Mutating a minibinder against a Flavobacteriales TonB domain protein

The target is the TonB C-terminal domain-containing protein from Flavobacteriales bacterium.

Target sequence: MNKLIITLFLIVPLVGLSQSSEELKFDELFTQLDTMPTYVDGEEALLQFFNENSSMKFIKKKKYGSLVSINFIVSKEGKVYEPKVLVSTTKEKGEEVKRLILLTHWEPGIRKGKKVNVSHNLVVNVE

Starting binder sequence: EVRIAARRRALRAALETLRELFGEFAEEFKSPSTRRFLRRLYRQGRRALERGESVFVDPERIFRTARRLSEEEARQ

Predicted starting complex, target first:
Amino acid sequence: MNKLIITLFLIVPLVGLSQSSEELKFDELFTQLDTMPTYVDGEEALLQFFNENSSMKFIKKKKYGSLVSINFIVSKEGKVYEPKVLVSTTKEKGEEVKRLILLTHWEPGIRKGKKVNVSHNLVVNVE
Amino acid sequence: EVRIAARRRALRAALETLRELFGEFAEEFKSPSTRRFLRRLYRQGRRALERGESVFVDPERIFRTARRLSEEEARQ
């Protein structure tokens, strides 16, 4: 009888743990864009912002186990809504990225020449 | 619908991240039994993401479990 007898990790749903999130009307969300949302002055500026506002170290080059994937909405005004950690190596890293992303402001996505609300995915590296 | 499309794109991005992370584990654990174990865990994580759940992949637990599996396999 070949049964899986090892529990490797806990998959923990984070539903309902988000604080301070404002709901955004979903029927105006777009995922097919001419231009994706960007952080002002690019990824290096975002990395610097995270490092200045966290006790954790955010790094440019990935290392073993550093990856955190987060999904959030960037509104047509550039504000972040509804962050959700999708993949992380620790709960603490995921929660810190979620806290930090709510402090950011973005250039919005563009579809057919217009600013639109968009679901955006970001991967960051945390030591 | 727009919401469905948004969820599908987020899922694809999350699956790519999960694949990359498990590729890192596969570089650390090259035995066939450990790689089979890692594939099972990847599929577990994929199914969780498909259900809209977050996936937390603890490297220390993976190391401990891979060692334990190797020891159990050797006893057979």
């Amino acid at each position: 009888m070949n049964k899986l007898i090892i529990t490797l990790f806990l998959i923990v749903p984070l539903v309902g743990l988000s604080q301070s999130s404002e709901e955004l009307k979903f029927d105006e969300l777009f995922t097919q864009l001419d231009t994706m949302p960007t952080y002002v002055d690019g990824e290096e500026a975002l990395l610097q912002f995270f490092n200045e506002n966290s006790s954790m170290k955010f790094i440019k080059k990935k290392k073993y186990g550093s990856l955190v994937s987060i999904n959030f909405i960037v509104s047509k005004e550039g504000k972040v809504y509804e962050p959700k950690v999708l993949v992380s190596t620790t709960k603490e890293k995921g929660e810190e990225v979620k806290r930090l992303i709510l402090l950011t402001h973005w250039e919005p996505g563009i579809r057919k020449g217009k600013k639109v609300n968009v679901s955006h995915n970001l991967v960051v590296n945390v030591e | 619908e727009v919401r469905i499309a948004a969820r599908r794109r987020a899922l694809r991005a999350a699956l790519e991240t999960l694949r990359e992370l498990f590729g890192e584990f596969a570089e650390e654990f090259k035995s066939p039994s450990t790689r089979r174990f890692l594939r099972r865990l990847y599929r577990q994580g994929r199914r969780a993401l498909e259900r809209g759940e977050s996936v937390f992949v603890d490297p220390e637990r993976i190391f401990r479990t891979a060692r334990r599996l190797s020891e159990e396999e050797a006893r057979q």

All structures and outcomes here are computed predictions, and real binding may differ.

Q: In the first round, R61K changes an arginine in the binder's third helix that just grazes target Phe9. Should I prioritize it over the starting design, our first baseline?

A: There is no particular reason to, since predicted binding is about the same. The binder shifts, and Lys61 finds no lasting contact. Lysine keeps the positive charge, and the light touch was probably worth little. The baseline stays.

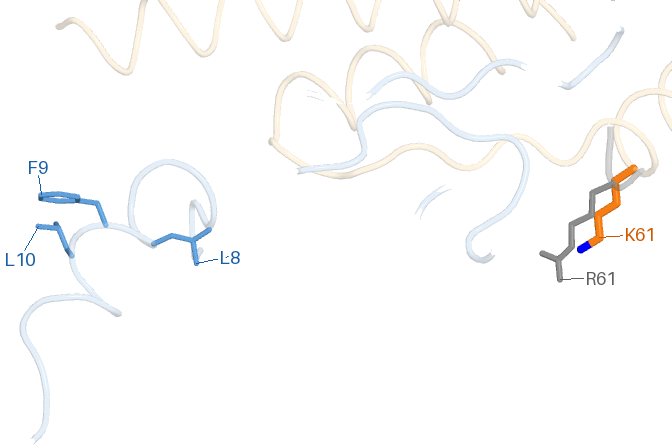
R61K beside target Leu8, Phe9 and Leu10, with the old side chain gray, the new one orange and target residues blue. These views use one predicted model apiece and draw its polar contacts as dashes; the discussion ignores those that don't recur across predictions.

Q: E72G removes a side chain in the third helix that has no regular contact with the target. Does it leave predicted affinity intact?

A: Yes. Gly72 is equally uninvolved. Glycine can loosen a helix, but that may matter little so near the end of the chain. The mutation is not kept.

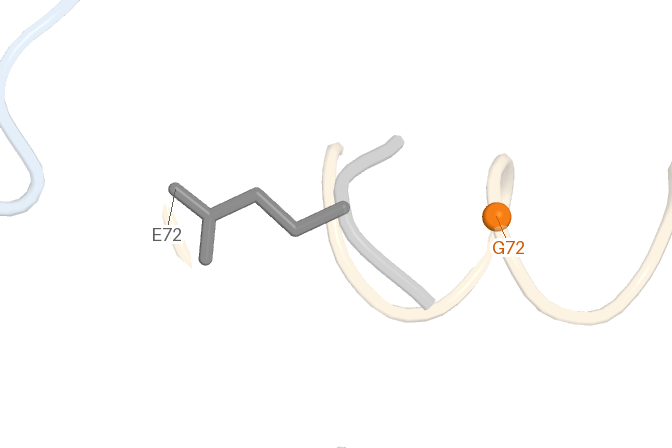
E72G, with the old binder laid onto the new pose and no target residue close enough to draw.

Q: R40Y replaces an arginine in the second helix that brushes target Leu4. Could it weaken the modelled interaction?

A: That is unlikely, as predicted binding stays similar. Tyr40 brushes target Ile6 instead, apparently trading one marginal contact for another. The baseline is unchanged.

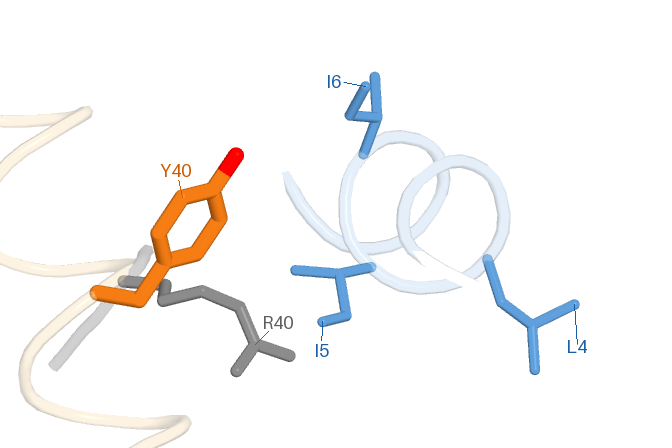
R40Y near target Leu4, Ile5 and Ile6.

Q: Q44F+S54Y adds two aromatic rings. Gln44, in the second helix, makes no lasting contact, while Ser54, in the loop before the binder's strand, hydrogen bonds to the backbone of target Val85. Does the pair improve predicted affinity?

A: No, predicted affinity drops, and the pair is discarded. The binder cannot be placed reliably. Tyrosine may be too large to reproduce serine's short hydrogen bond, but Phe44 could also be responsible.

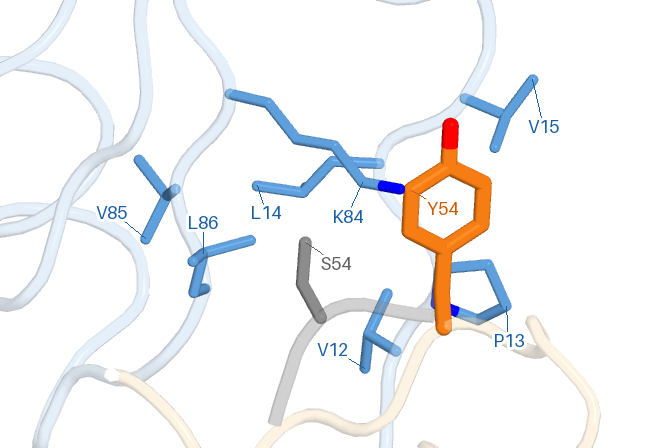
S54Y laid onto the earlier design's pose, near target Lys84, Val85 and Leu86.

Q: L41W enlarges a leucine in the second helix that rests against target Leu8. Is this variant expected to bind more tightly or more loosely than the baseline?

A: Neither, as it is predicted to bind about as well. Trp41 has no persistent contact, and binder Leu21 moves from target Thr89 to Leu67. The contact between Leu41 and Leu8 seems dispensable. The baseline stays.

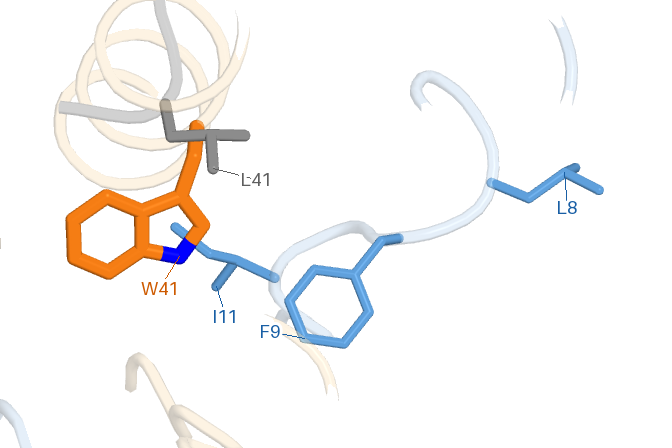
L41W near target Leu8, Phe9 and Ile11.

Q: A14P+S54E changes Ala14, which sits in the first helix against target Leu86, and Ser54, with its hydrogen bond to target Val85. Can I order it without expecting to lose binding?

A: No, predicted binding falls, and no dependable arrangement emerges. Proline tends to break a helix, and glutamate is long and charged for a site suited to serine. Either could explain the loss, and neither is kept.

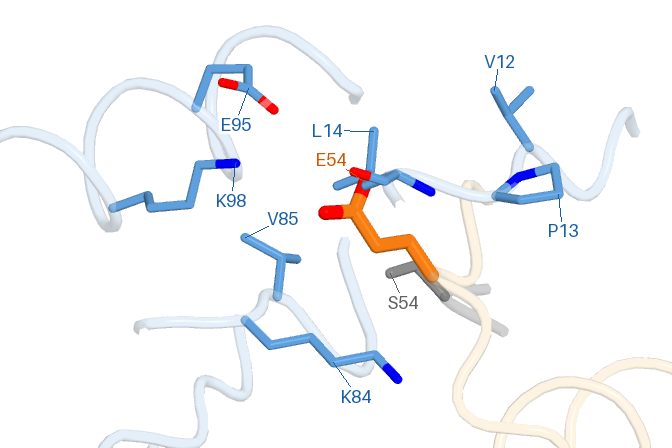
S54E laid onto the earlier design's pose, near target Lys84, Val85, Glu95 and Lys98.

Q: F56L changes a phenylalanine in the binder's strand that lies against target Leu14, Val85, Ser88, Thr90 and Lys91. Should I prioritize it?

A: Yes, predicted binding rises. Leu56 settles against target Ser88, Thr89 and Thr90, while binder Glu24 loses its packing against target Tyr64. The contacts alone do not explain the gain, though a smaller hydrophobic side chain may fit more easily where the two proteins' strands pair. F56L joins the baseline.

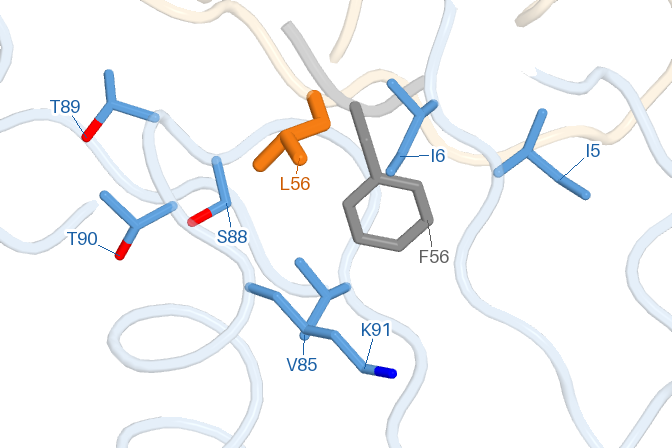
F56L among target Val85, Ser88, Thr89, Thr90 and Lys91.

Q: L18R changes a leucine in the first helix that now only lightly meets target Val87. Does it leave predicted affinity intact?

A: No, predicted affinity drops sharply, and the binder has no trustworthy placement. A charge is probably hard to accommodate beside this nonpolar part of the target, and the leucine may also support the binder's own core. Leu18 stays.

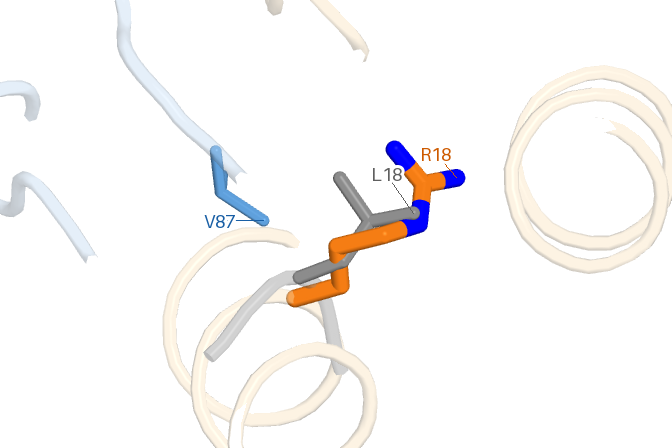
L18R beside target Val87.

Q: E28D shortens a glutamate in the first helix that has no regular contact in the current baseline. Could it weaken the modelled interaction?

A: Probably not, since predicted binding stays similar. The binder moves and its Glu24 regains target Tyr64, but Asp28 makes no lasting contact. With the charge preserved and no interaction to lose, little seems to be at stake. The mutation is not kept.

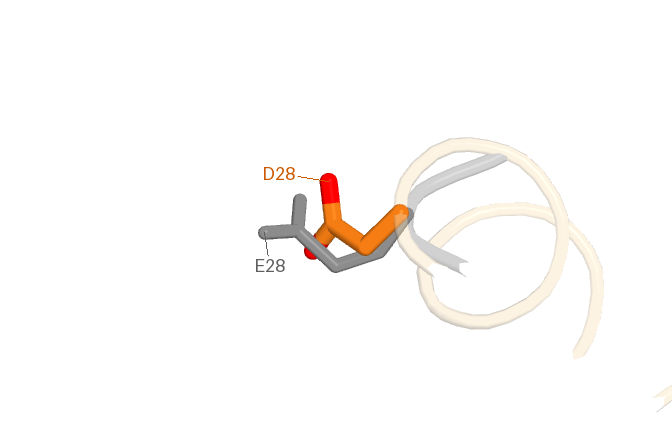
E28D, with the old binder laid onto the new pose and no target residue close enough to draw.

Q: V2G+A5G trims Val2 in the binder's opening loop and Ala5 in its first helix, neither of which holds a contact at this stage. Does the pair improve predicted affinity?

A: Yes, predicted affinity improves. Gly2 grazes target Leu29 and Gly5 grazes target Thr31. Binder Arg3 gains a salt bridge to target Glu82, and binder Leu56 reaches target Val12. A slimmer, more flexible tip may settle closer to the target, although neither glycine can be credited alone. Both join the baseline.

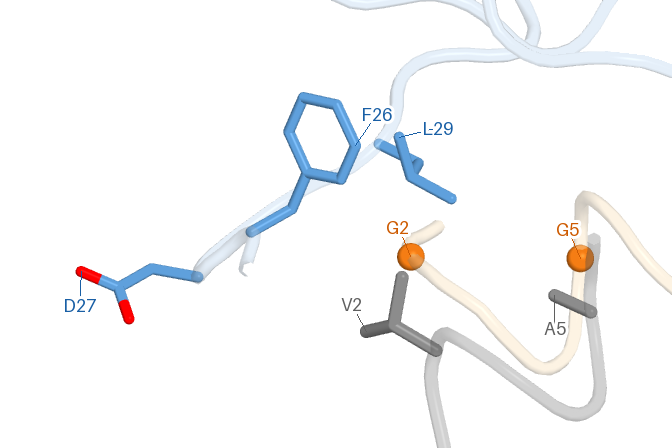
V2G+A5G near target Phe26, Asp27 and Leu29.

Q: A14I+L56S enlarges Ala14, which rests against target Leu86, and shrinks Leu56, which now contacts target Leu10, Val12, Ser88, Thr90 and Lys91 and forms a backbone hydrogen bond with Leu10. Is the variant expected to bind more tightly or more loosely?

A: Much more loosely, by the prediction, and without a reliable placement. Isoleucine may crowd target Leu86, while serine offers little of the nonpolar surface that leucine and phenylalanine provide. The two effects cannot be separated, and the baseline stays.

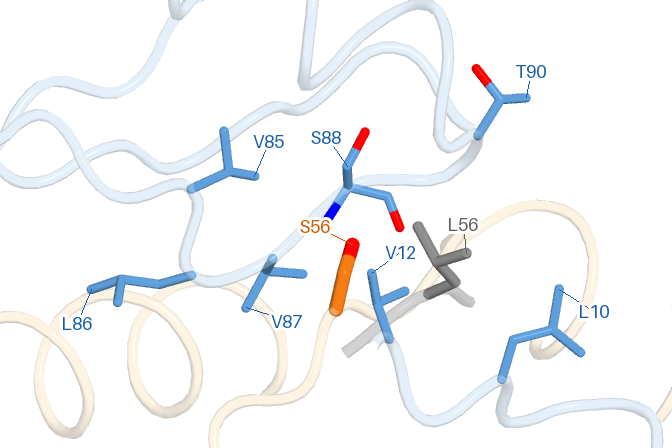
L56S laid onto the earlier design's pose, near target Leu10, Val12, Ser88 and Thr90.

Q: V55H changes a strand residue that leans on target Phe9 and forms backbone hydrogen bonds with target Leu86 and Ser88. Can I order it without expecting to lose binding?

A: No, predicted binding falls steeply, and the complex becomes uncertain. Valine favors strand geometry, so a larger, more polar histidine may disturb the pairing even though the hydrogen bonds belong to the backbone. Val55 stays.

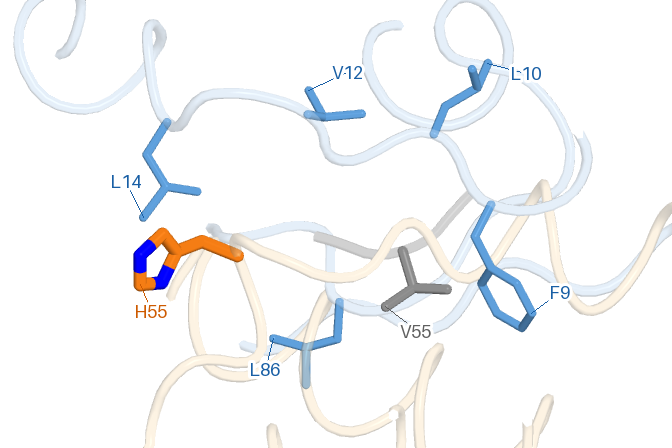
V55H laid onto the earlier design's pose, near target Phe9, Leu10 and Leu86.

Q: T65I replaces a threonine in the third helix that skims target Leu4 and Leu8. Should I prioritize it?

A: No, predicted binding falls. Ile65 makes firmer contact with target Leu8, but binder Leu56 loses target Lys91. Gripping the target's hydrophobic N-terminal stretch may come at the expense of the fit around the strand. The mutation is dropped.

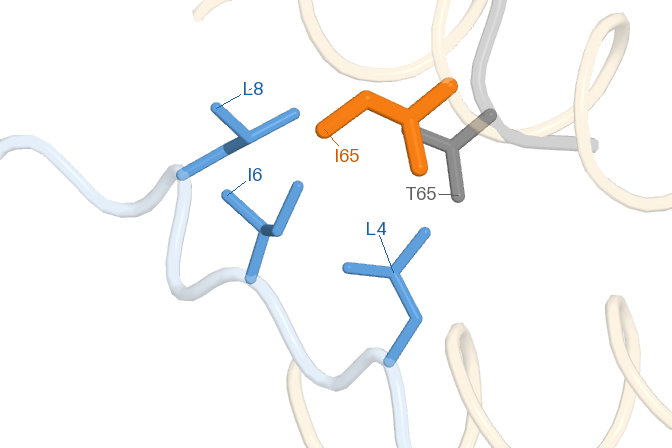
T65I near target Leu4, Ile6 and Leu8.

Q: F37Y adds a hydroxyl to a phenylalanine in the second helix that lies against target Leu8. Does it leave predicted affinity intact?

A: Predicted affinity actually increases, and by a large margin. Tyr37 itself keeps no regular contact, and the binder repositions. Its Glu1 gains hydrogen bonds to target Thr31, and its Glu20 leaves target Lys62 for a salt bridge with Lys61, while its Thr17 loses target Ser69 and Val87. The benefit looks indirect: a more polar ring may release the target's N-terminal stretch and let the binder seat better elsewhere. F37Y joins the baseline.

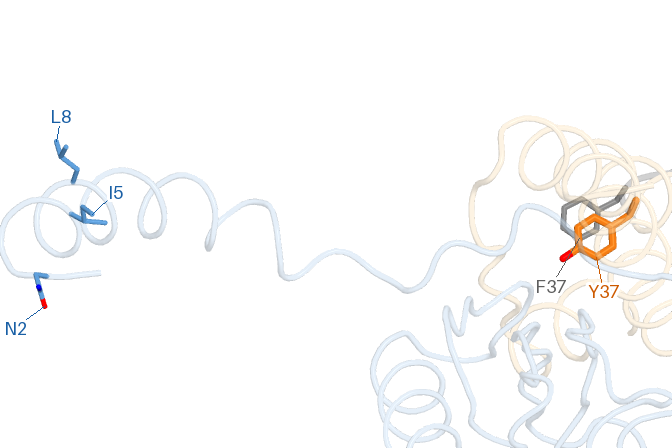
F37Y near target Asn2, Ile5 and Leu8.

Q: F25I+P59V changes Phe25, which sits in the first helix against target Tyr64, and Pro59, which sits in the third helix against target Thr89. Could the pair weaken the modelled interaction?

A: Yes, it is predicted to weaken it. Ile25 only grazes target Tyr64, while Val59 moves onto Tyr64 and Gly65, and binder Leu21 also reaches Tyr64. The binder loses Glu1's bonds to target Thr31 and Glu20's salt bridge to target Lys61. Losing either the aromatic ring or proline's rigidity could be the cause. Neither mutation is kept.

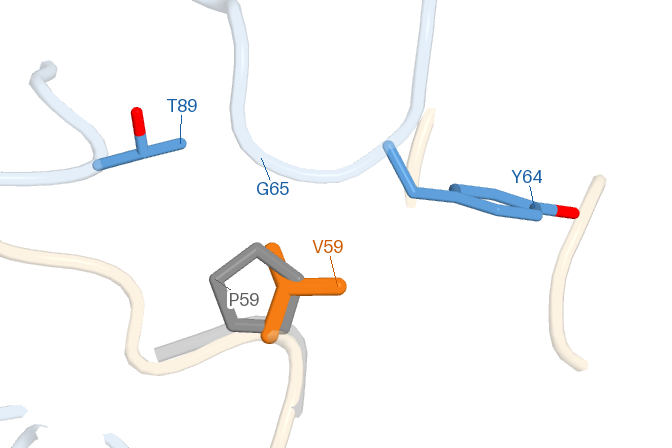
P59V near target Tyr64, Gly65 and Thr89, with the old binder laid onto the new pose.

Q: L18G removes the side chain of Leu18, which now sits firmly against target Val87. Does it improve predicted affinity?

A: No, predicted affinity drops heavily. Gly18 holds no contact and the binder shifts. Its Glu20 loses target Lys61, and its Glu24 gives up target Lys63 and a hydrogen bond to Tyr64's backbone for a salt bridge with Lys62. New contacts from binder Leu56 and Pro59 do not appear to compensate. Together with L18R, this suggests that the position needs nonpolar bulk, so Leu18 stays.

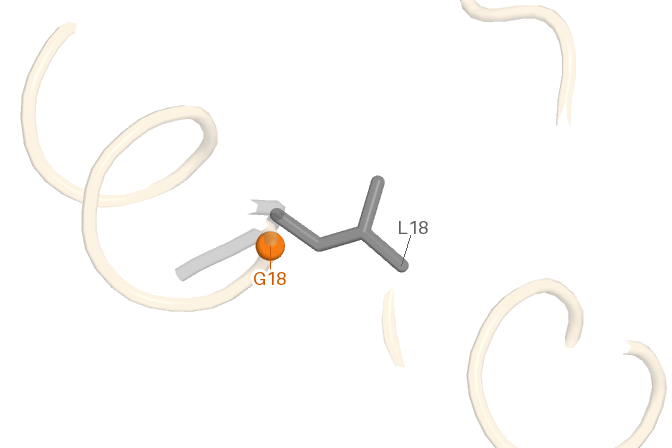
L18G, with the old binder laid onto the new pose and no target residue close enough to draw.

Q: E28M replaces Glu28, which now forms a salt bridge with target Lys63 and both hydrogen bonds to and rests against target Tyr64. Is the variant expected to bind more tightly or more loosely?

A: Far more loosely, according to the prediction. Met28 still lies against Tyr64 but loses both polar interactions. Binder Thr17 and Leu56 recover earlier contacts, while Glu1 and Glu20 lose their bonds to the target. The negative charge probably matters here. E28D preserved it and was tolerated, though on a baseline where this residue was not engaged. Glu28 stays.

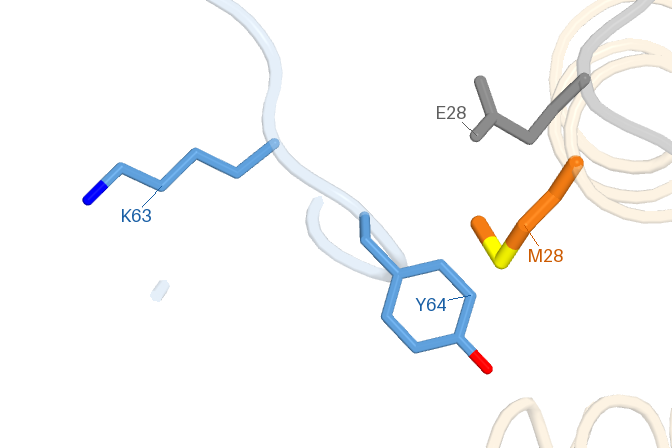
E28M beside target Lys63 and Tyr64.

Q: E1S shortens the binder's first residue, which hydrogen bonds to the side chain and backbone of target Thr31. Can I order it without expecting to lose binding?

A: Yes, predicted binding holds steady. Ser1 keeps no contact, the binder shifts, and its Glu53 meets target Pro13. Hydrogen bonds at a mobile chain end may be worth little, so their loss probably does not explain the declines in other rounds. The baseline is unchanged.

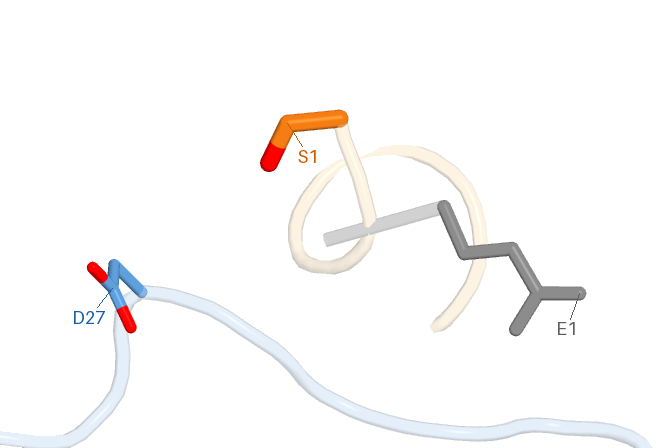
E1S near target Asp27, with the old binder laid onto the new pose.

Q: F25W enlarges the ring of Phe25, which lies against target Tyr64. Should I prioritize it?

A: No, predicted binding falls a long way. Trp25 still meets Tyr64, but binder Glu20 loses its salt bridge to target Lys61, Glu24 loses target Lys63, and Glu1 loses its bond to the backbone of target Thr31. The larger ring may nudge the helix out of line with this loop. Phe25 stays.

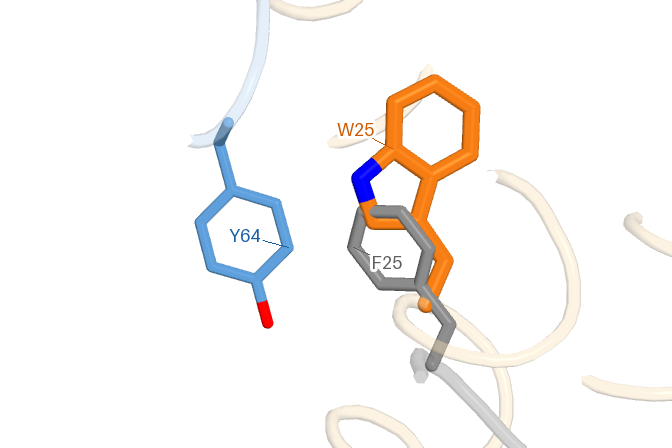
F25W beside target Tyr64.

Q: Which design is best overall?

A: The one carrying V2G+A5G+F37Y+F56L. It is predicted to bind far better than the starting design, and its interface is modelled with confidence.

Final binder sequence: EGRIGARRRALRAALETLRELFGEFAEEFKSPSTRRYLRRLYRQGRRALERGESVLVDPERIFRTARRLSEEEARQ

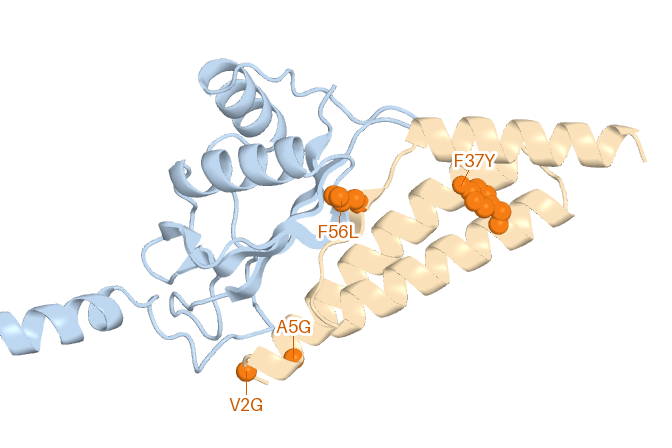
The whole final complex, with the target pale blue, the binder pale orange and the side chains that differ from the start as orange spheres.

Q: What does this target want from a binder?

A: The predictions favor a short strand, here binder Val55 to Val57, whose backbone pairs with target Leu86 and Ser88. Valine suits position 55 far better than histidine, and leucine suits position 56 better than phenylalanine. Binder Ser54 adds a hydrogen bond to target Val85, and Ala14 fits against target Leu86. Both are best left small, although the evidence against changing them comes only from double mutations.

Along the first helix, the predictions favor leucine at position 18 against target Val87, phenylalanine at 25 against target Tyr64, and acidic residues at 20 and 28 to meet target Lys61 and Lys63, with Glu24 also holding that loop. The changes to avoid are arginine or glycine at 18, tryptophan at 25 and loss of the charge at 28.

At the binder's tip, the predictions favor glycines at 2 and 5 together, with Arg3 reaching target Glu82, while Glu1 is replaceable. They give little reason to pursue the target's hydrophobic N-terminal stretch: isoleucine at 65 grips target Leu8 and fares worse, whereas tyrosine at 37 lets go of it and fares far better.